The target was a SpoIIAA-like protein from Nannocystis. Its site was a mostly helical surface on which hydrophobic side chains lay beside polar and positively charged ones.

Target sequence: MPIAFEELLTPRGRPYVRVAVSGEFGLAEARQFVDSFGKGGPYYMKPSMSVVLRGTEYTSEARKHLQSTGETAPMCTVTSSPLVRAAINLMLRLSGRTGTFRLFGNEPEALAWLDEQISRPPP

Starting design, a 67-residue minibinder: SEARERRAARRALRRLEAGEVDEDSPELYEDPDVARVLRKIRRAARSFGVEGIGKELFIEVLREYLN

Predicted starting complex, target first:
């Protein structure tokens, strides 16, 4: 499946959603992502880590639809392309969005960042 | 493959910093490895909703990637 969701705990025991992304990521997958994390969705304001497998291709329609993602809890993406990471992280820094979204080359670094961004849950 | 990509990024950076080409210069795209690097950066930017990337942003991305 091009997109799959799993609710897990970070190393410090904080809930997050792992989103596995593979294959052709089209408009249907983008809608599923946006709906799941939007108001009324099952993961609204839940921290997340998207893991993008090598070879994943985003269609133009998917990219455009993902821009409609509203306010979220901290999100990160794990991708194998250091060049792509450098490009997107720089753009996030220039736009002032580094506190809520960032890319990493491996899951451990992404989860450490996510733990740093997540407020401690109430008792 | 990452080593090849890094070498192409270095070549692209040198040419852009020298000021004799810009990000749309056809001669940059004659090198298929450089072309691939530049296209990856553009595709990443489009995924973030940025359609136009000037020469200076390419230089900054390449510097960030190579450091």
């Amino acid at each position: 499946m091009p997109i799959a969701f799993e609710e897990l705990l970070t190393p410090r025991g904080r809930p997050y959603v792992r989103v596995a992304v593979s294959g052709e990521f089209g408009l249907a997958e983008a809608r599923q992502f946006v709906d799941s994390f939007g108001k009324g969705g099952p993961y609204y304001m839940k921290p997340s880590m998207s893991v993008v497998l090598r070879g994943t291709e985003y269609t133009s329609e998917a990219r455009k639809h993902l821009q409609s993602t509203g306010e979220t809890a901290p999100m990160c993406t794990v991708t194998s392309s250091p060049l792509v990471r450098a490009a997107i992280n720089l753009m996030l820094r220039l736009s002032g969005r580094t506190g809520t979204f960032r890319l990493f080359g491996n899951e451990p670094e992404a989860l450490a960042w996510l733990d740093e961004q997540i407020s401690r849950p109430p008792p | 493959s990452e080593a090849r990509e890094r070498r192409a990024a270095r070549r692209a950076l040198r040419r852009l910093e020298a000021g004799e080409v810009d990000e749309d210069s056809p001669e940059l795209y004659e090198d298929p490895d450089v072309a691939r690097v530049l296209r990856k950066i553009r595709r990443a930017a489009r995924s973030f909703g940025v359609e136009g990337i000037g020469k200076e942003l390419f230089i900054e991305v390449l510097r960030e990637y190579l450091n």

The binder met this surface mainly through its third and fourth helices, which covered the target's Pro82, Leu83 and the stretch from Ala86 to Arg93. The third helix also reached the target's Arg63.

All structures here were computed rather than measured, and every verdict on binding was a prediction drawn from a modeled interface. Each design was made from the best one so far, called the incumbent, and was compared with it.

## Design 1: I41F/Y65S

The double edit I41F/Y65S gave a large predicted loss. In the starting binder, Ile41 on the third helix and Tyr65 on the fourth both rested against the target's Leu83, and Tyr65 also covered Pro82. The variant could not be placed reliably. Phenylalanine may have crowded this patch while serine left it uncovered, but their effects could not be separated. Neither edit was kept.

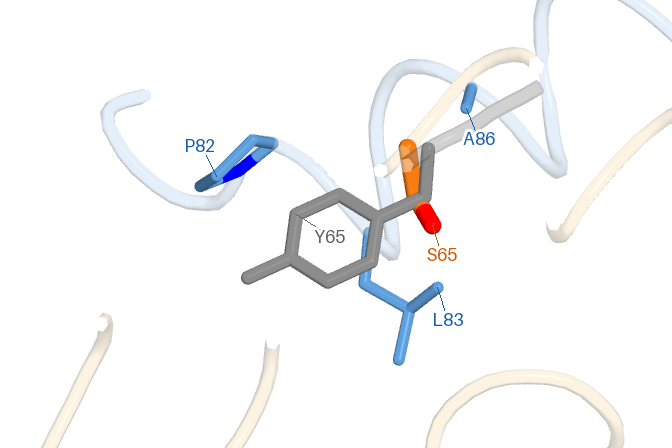
Y65S near target Pro82, Leu83 and Ala86, with the old side chain in gray, the new one in orange and target residues in blue. Here and below, any dashes link polar atoms that lie close in one sampled model; the discussion ignores those that don't recur across predictions.

## Design 2: A44T

A44T was predicted to impair binding and was dropped. The binder's Ala44, on the third helix, had sat against the target's Ile88. With threonine there, the model found no dependable arrangement of the complex. Threonine branches close to the backbone and carries a hydroxyl, so it may have been too bulky or too polar for a space that suited a methyl group.

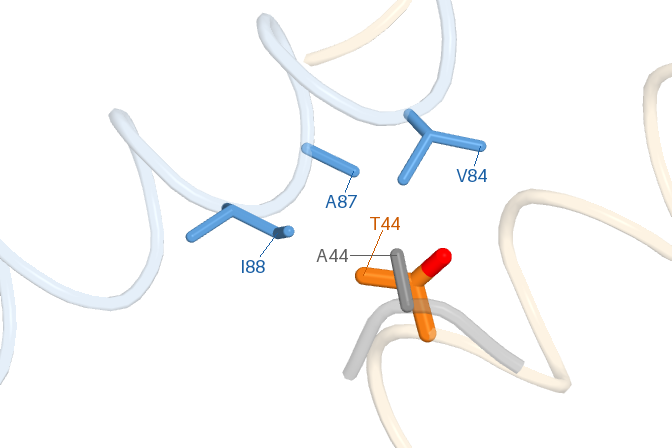
A44T beside the target's Val84, Ala87 and Ile88.

## Design 3: F48N/Y65W

With F48N/Y65W, the design was far less likely to bind, by the model. The binder's Phe48 had lain among the target's Ile88, Met91 and Leu92, while Tyr65 covered target Pro82 and Leu83. No trustworthy complex emerged. Putting a small amide into a hydrophobic cluster was a plausible cause, though the larger ring at position 65 could also have contributed. The starting design remained the incumbent.

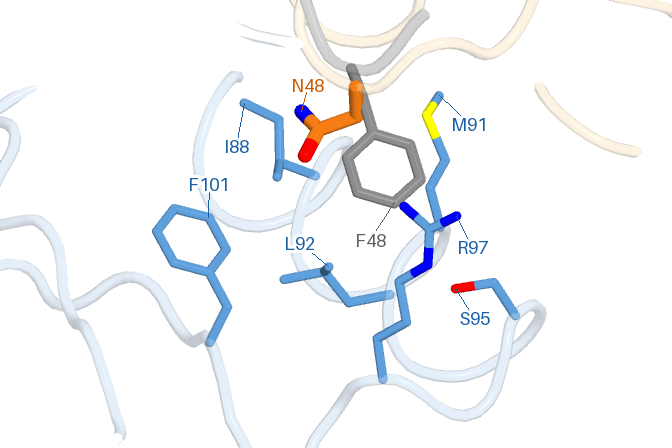
F48N, with the variant laid onto the earlier design's pose, among target residues including Ile88, Met91 and Leu92.

## Design 4: Y65I

Y65I alone sharply reduced predicted binding and was discarded. The binder's tyrosine had contacted the target's Pro82 and Leu83, whereas the isoleucine variant had no well-defined placement. Hydrophobic character alone therefore seemed insufficient here. Aromatic rings often stack well against proline, and a shorter, branched side chain cannot offer the same flat face.

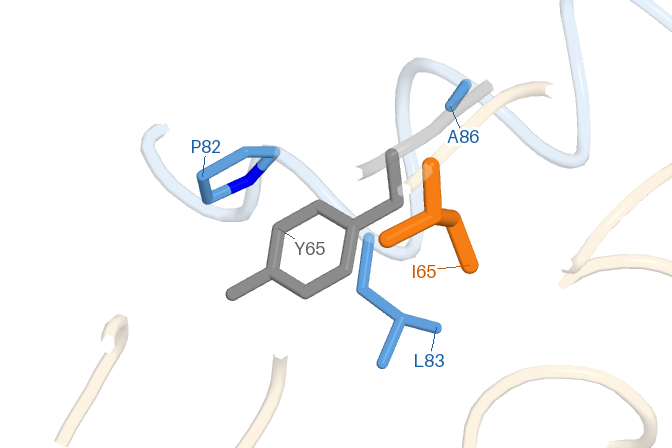
Y65I with the target's Pro82, Leu83 and Ala86.

## Design 5: I41M

The edit I41M brought a predicted loss, so the binder kept Ile41 and its contact with the target's Leu83. The model could not say with confidence where the variant sat. Methionine is also hydrophobic, but it is longer and more flexible. A preference for isoleucine's compact shape would fit both this result and the earlier design containing phenylalanine.

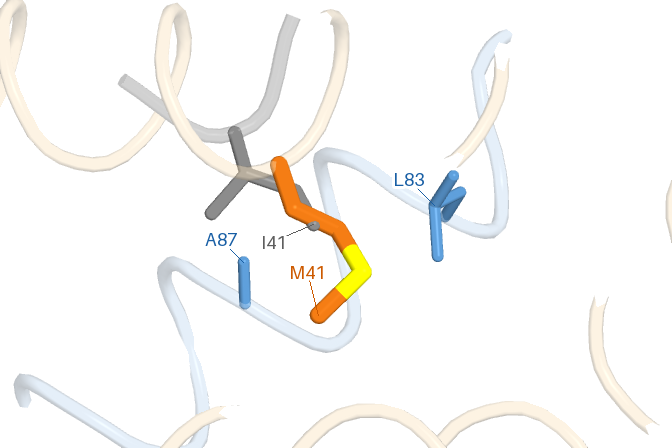
I41M next to target Leu83 and Ala87.

## Design 6: V61S

Predicted binding was reduced by V61S, and the incumbent stood. Val61, on the binder's fourth helix, had nestled against the target's Ala87 and Leu90. The serine variant's placement was uncertain. A smaller, polar side chain probably covered these nonpolar neighbors less well, and their side chains offered no partner for its hydroxyl.

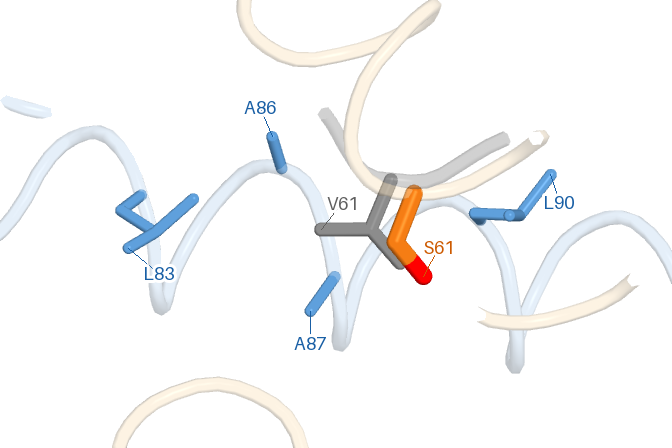
V61S and the target's Leu83, Ala86, Ala87 and Leu90.

## Design 7: A44D

A44D was predicted to impair binding severely and was rejected. Where the binder's alanine had met the target's Ile88, aspartate yielded no reliable complex. Burying a carboxylate means stripping away its water, which is costly without a compensating partner. That could explain why aspartate fared even worse than threonine at this apparently tight, nonpolar position.

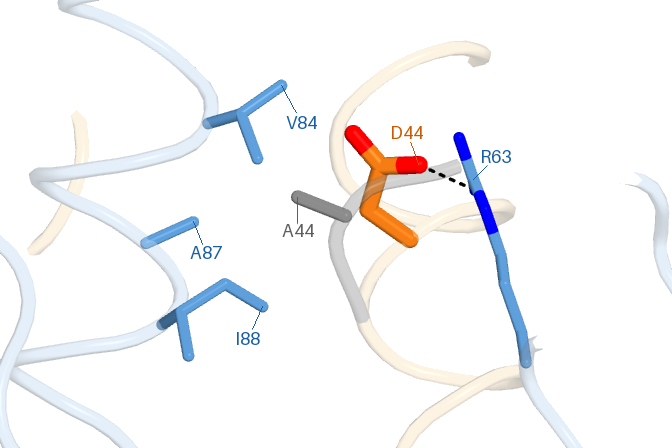
A44D among target Arg63, Val84, Ala87 and Ile88.

## Design 8: R46E

R46E produced a predicted gain. Arg46, on the binder's third helix, had held its positive charge close to the target's Arg63. Glu46 instead formed a salt bridge with that arginine, along with a backbone hydrogen bond to target Gln67. Turning repulsion into attraction probably outweighed the loss of a contact between binder Leu57 and target Leu90. This design became the incumbent.

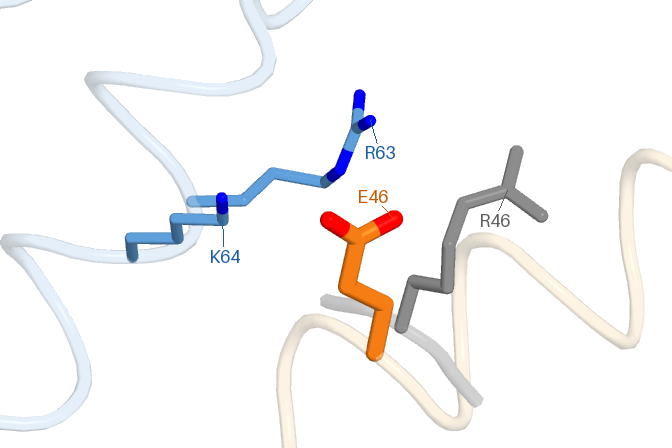
R46E beside the target's Arg63 and Lys64.

## Design 9: K40R

K40R left predicted binding about the same. Like the lysine before it, the binder's Arg40 leaned on the target's Leu83, and it added a hydrogen bond to target Ser81. Binder Leu57 also picked up a contact with target Met91. These additions brought no clear benefit, perhaps in part because a hydrogen bond near solvent merely replaces one with water. Lys40 was retained.

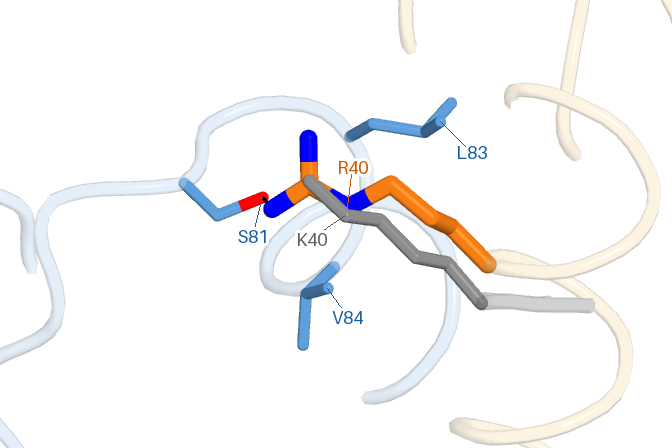
K40R with target Ser81, Leu83 and Val84.

## Design 10: E5Q

After E5Q, the design was about as likely to bind as the incumbent, by the model. Glu5, on the binder's first helix, had touched the target's Leu83, and glutamine did likewise. The two side chains have nearly the same shape, so the charge appeared to matter little beside this leucine. The edit was not carried forward.

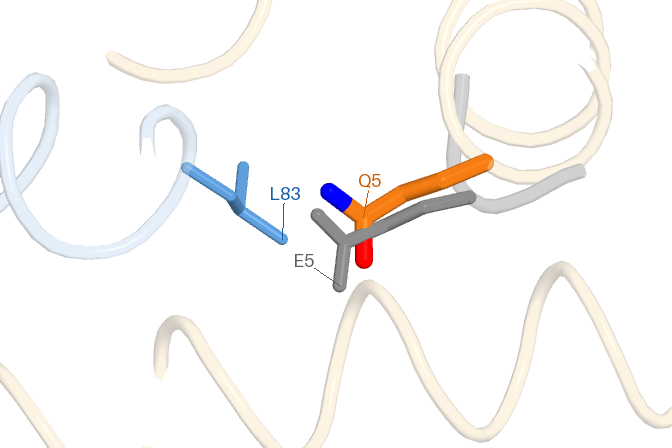
E5Q near the target's Leu83.

## Design 11: E5V

Predicted binding was essentially unchanged by E5V. The shorter valine did not maintain Glu5's contact with the target's Leu83. Elsewhere, binder Glu2 gained a contact with target Pro82, and binder Phe48 lost one with target Arg97. Together with the glutamine result, this suggested that position 5 was peripheral to the interface. Glu5 stayed.

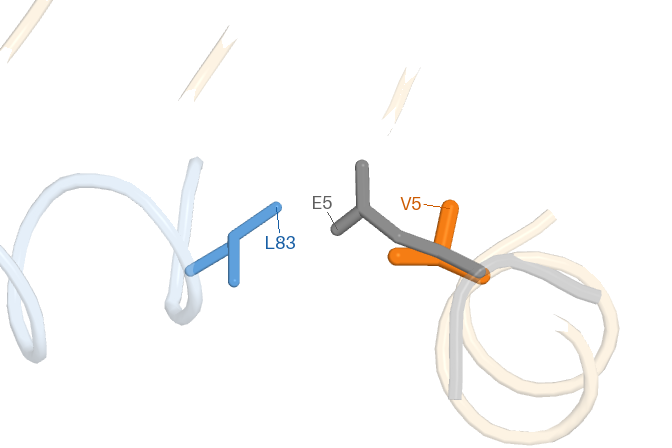
E5V alongside target Leu83.

## Design 12: K40N/F48D

K40N/F48D led to a large predicted loss and was set aside. In the incumbent, Lys40 lay against the target's Leu83, and Phe48 against its Met91, Leu92 and Arg97. The model gave no credible placement for the variant. A carboxylate in largely hydrophobic surroundings was a likely liability, although shortening the side chain at position 40 may have added to the damage.

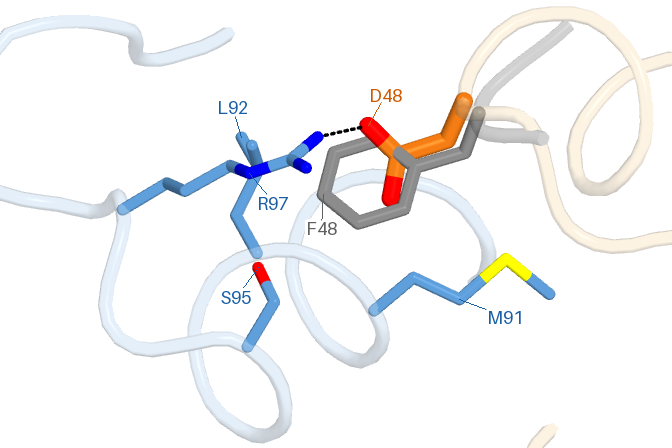
F48D amid the target's Met91, Leu92, Ser95 and Arg97.

## Design 13: G52P/E60R

The pair G52P/E60R was predicted to improve binding. On the binder's fourth helix, Glu60 had only grazed the target's Leu90, whereas Arg60 lay against target Leu94. Position 52, in a binder loop, made no lasting target contact as either residue. Binder Glu46 also settled against target Arg63 and Lys64, and binder Phe48 traded target Met91 for Ile88.

Arginine's long aliphatic stem may have suited the leucine, and proline may have stiffened the loop, but neither edit was tested alone. Both entered the incumbent alongside R46E.

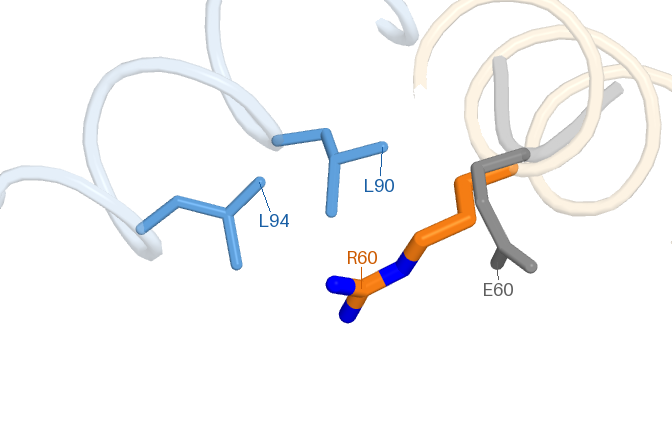
E60R with the target's Leu90 and Leu94.

## Design 14: G49T/R60W

G49T/R60W greatly reduced predicted binding. Binder Trp60 met the target's Asn89, Leu90 and Arg93 rather than Leu94. In the binder's loop, Gly49 had brushed target Gln67, while Thr49 lightly met target Leu90 and Leu94.

The whole binder had shifted. Its Phe48 gained contacts with target Ala87 and Met91, and its Glu64 gained a backbone hydrogen bond to target Arg85, but its Glu5, Val37 and Lys40 all left target Leu83. That departure probably cost more than the new contacts repaid. Either the bulky ring or the loss of glycine's flexibility could have driven the shift, and neither edit was kept.

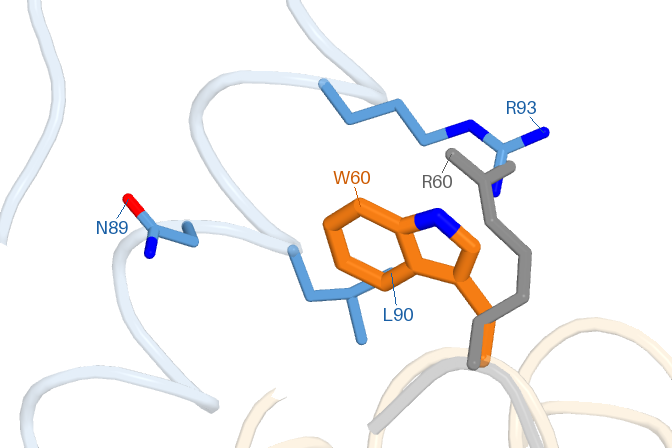
R60W, with the old binder laid onto the new pose, near target Asn89, Leu90 and Arg93.

## Design 15: V61Q

By the model, V61Q made the design much less likely to bind. The binder's valine had fitted against the target's Ala87 and Leu90, and the glutamine variant could not be positioned with any certainty. Both a smaller and a larger polar residue had now fared poorly, which pointed to a need for a compact hydrophobic side chain. Val61 was retained.

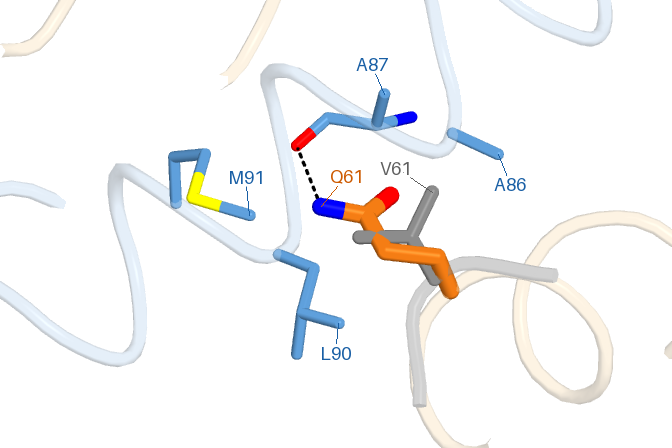
V61Q among the target's Ala86, Ala87, Leu90 and Met91.

## Design 16: E46W

E46W resulted in a predicted loss. The binder's Trp46 still touched the target's Arg63 and kept the backbone hydrogen bond to Gln67, but it lacked glutamate's salt bridge and its contact with target Lys64. A new hydrogen bond from binder Ser47 to target Arg63 apparently did not compensate. This basic patch seemed to favor opposite charge over bulk, and Glu46 stayed.

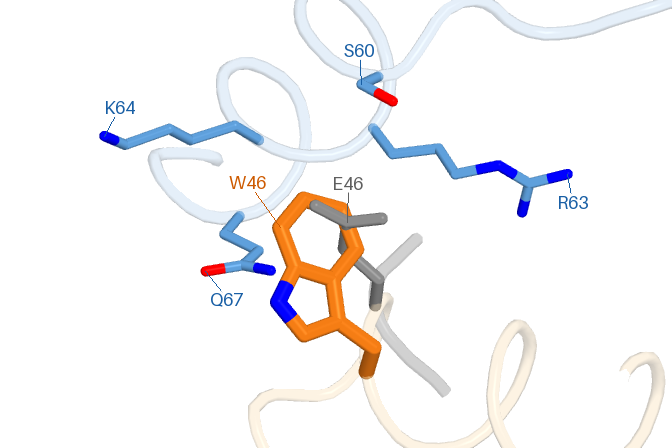
E46W beside target Ser60, Arg63, Lys64 and Gln67.

## Design 17: A45T/F48Q

Together, A45T/F48Q were predicted to impair binding, and both were dropped. Binder Thr45 preserved alanine's contact with the target's Met91. Binder Gln48 still met target Ile88, but lost phenylalanine's contact with target Phe101 and its backbone hydrogen bond to Arg97. The binder's Glu46 also came away from target Arg63 and Lys64, breaking the salt bridge. The edits may thus have unsettled this end of the third helix, though their separate roles remained unknown.

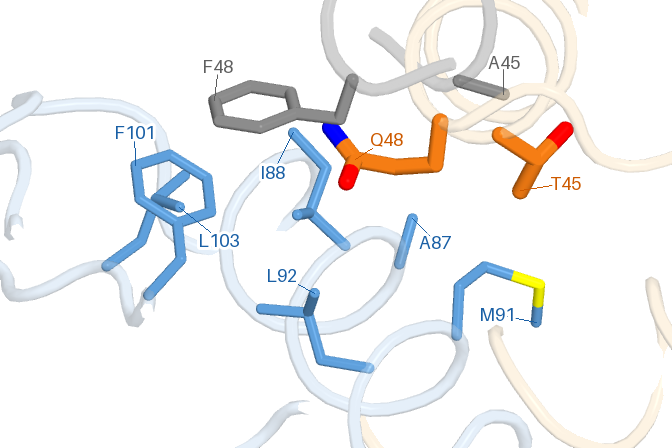
F48Q and A45T with target residues including Ile88, Met91, Leu92 and Phe101.

## Design 18: F48I

F48I gave a large predicted gain. The incumbent's Phe48 had contacted the target's Ile88 and Phe101. Ile48 gave up Phe101 but engaged target Ile88, Met91 and Leu92 together, and it kept the backbone hydrogen bond to Arg97. Binder Glu51 also gained a hydrogen bond to target Gln67. The branched side chain probably fitted this cluster better than the ring while preserving the hydrophobic character that asparagine, aspartate and glutamine lacked. The edit joined the incumbent.

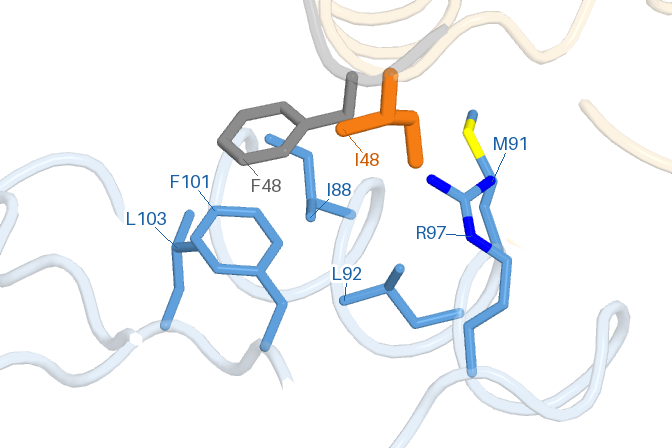
F48I among target residues including Ile88, Met91, Leu92, Arg97 and Phe101.

## Design 19: R43E

With R43E, predicted binding was about unchanged. Arg43, on the binder's third helix, had rested against the target's Arg63 despite their like charges. Glu43 kept the contact and formed a salt bridge, so the contacts alone did not explain the lack of a gain. Possibly binder Glu46 already supplied most of the benefit available from that arginine. The edit was not adopted.

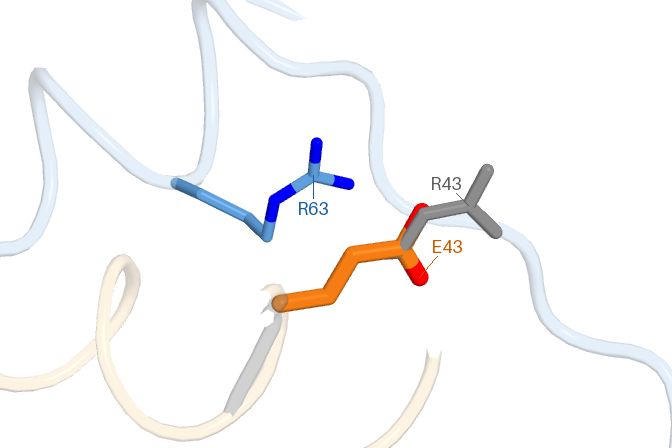
R43E next to the target's Arg63.

## The resulting binder

The best design overall was design 18, which carried R46E/F48I/G52P/E60R. By the model, it was far more likely to bind than the starting design, and its interface was predicted with confidence.

Final sequence: SEARERRAARRALRRLEAGEVDEDSPELYEDPDVARVLRKIRRAAESIGVEPIGKELFIRVLREYLN

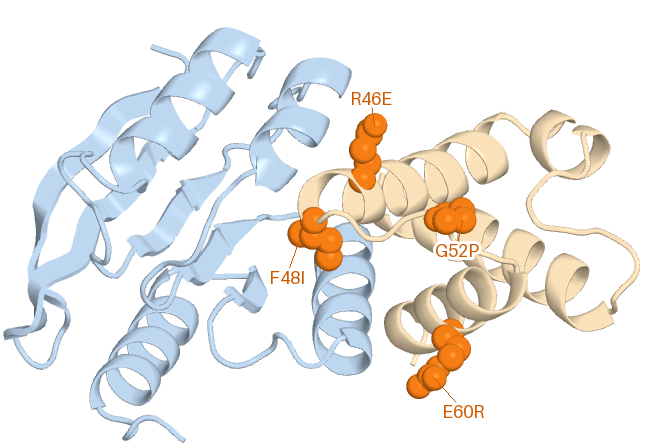
The whole final complex, with the target in pale blue, the binder in pale orange and side chains that differ from the start as orange spheres.

The predictions favored a closely fitted hydrophobic center on the binder's third and fourth helices. That meant isoleucine at position 48 against the target's Ile88, Met91 and Leu92, a small alanine at 44 against target Ile88, and a compact valine at 61 against target Ala87 and Leu90. Around the target's Pro82 and Leu83, they favored keeping the binder's Ile41 and aromatic Tyr65.

Beside that center, the model preferred glutamate at binder position 46, facing the target's Arg63 and Lys64. Binder Arg60, against target Leu94, and Pro52 in the loop were favored as a pair. The edits tried at binder positions 5, 40 and 43 made little predicted difference, even when they added a hydrogen bond or salt bridge.

The predictions argued against polar or charged replacements at binder positions 44 and 61, and probably at 48, where they were tested only alongside other edits. They also disfavored a positive charge or a bulky aromatic ring at 46, removal of the ring at 65, and changes that drew the binder away from the target's Leu83.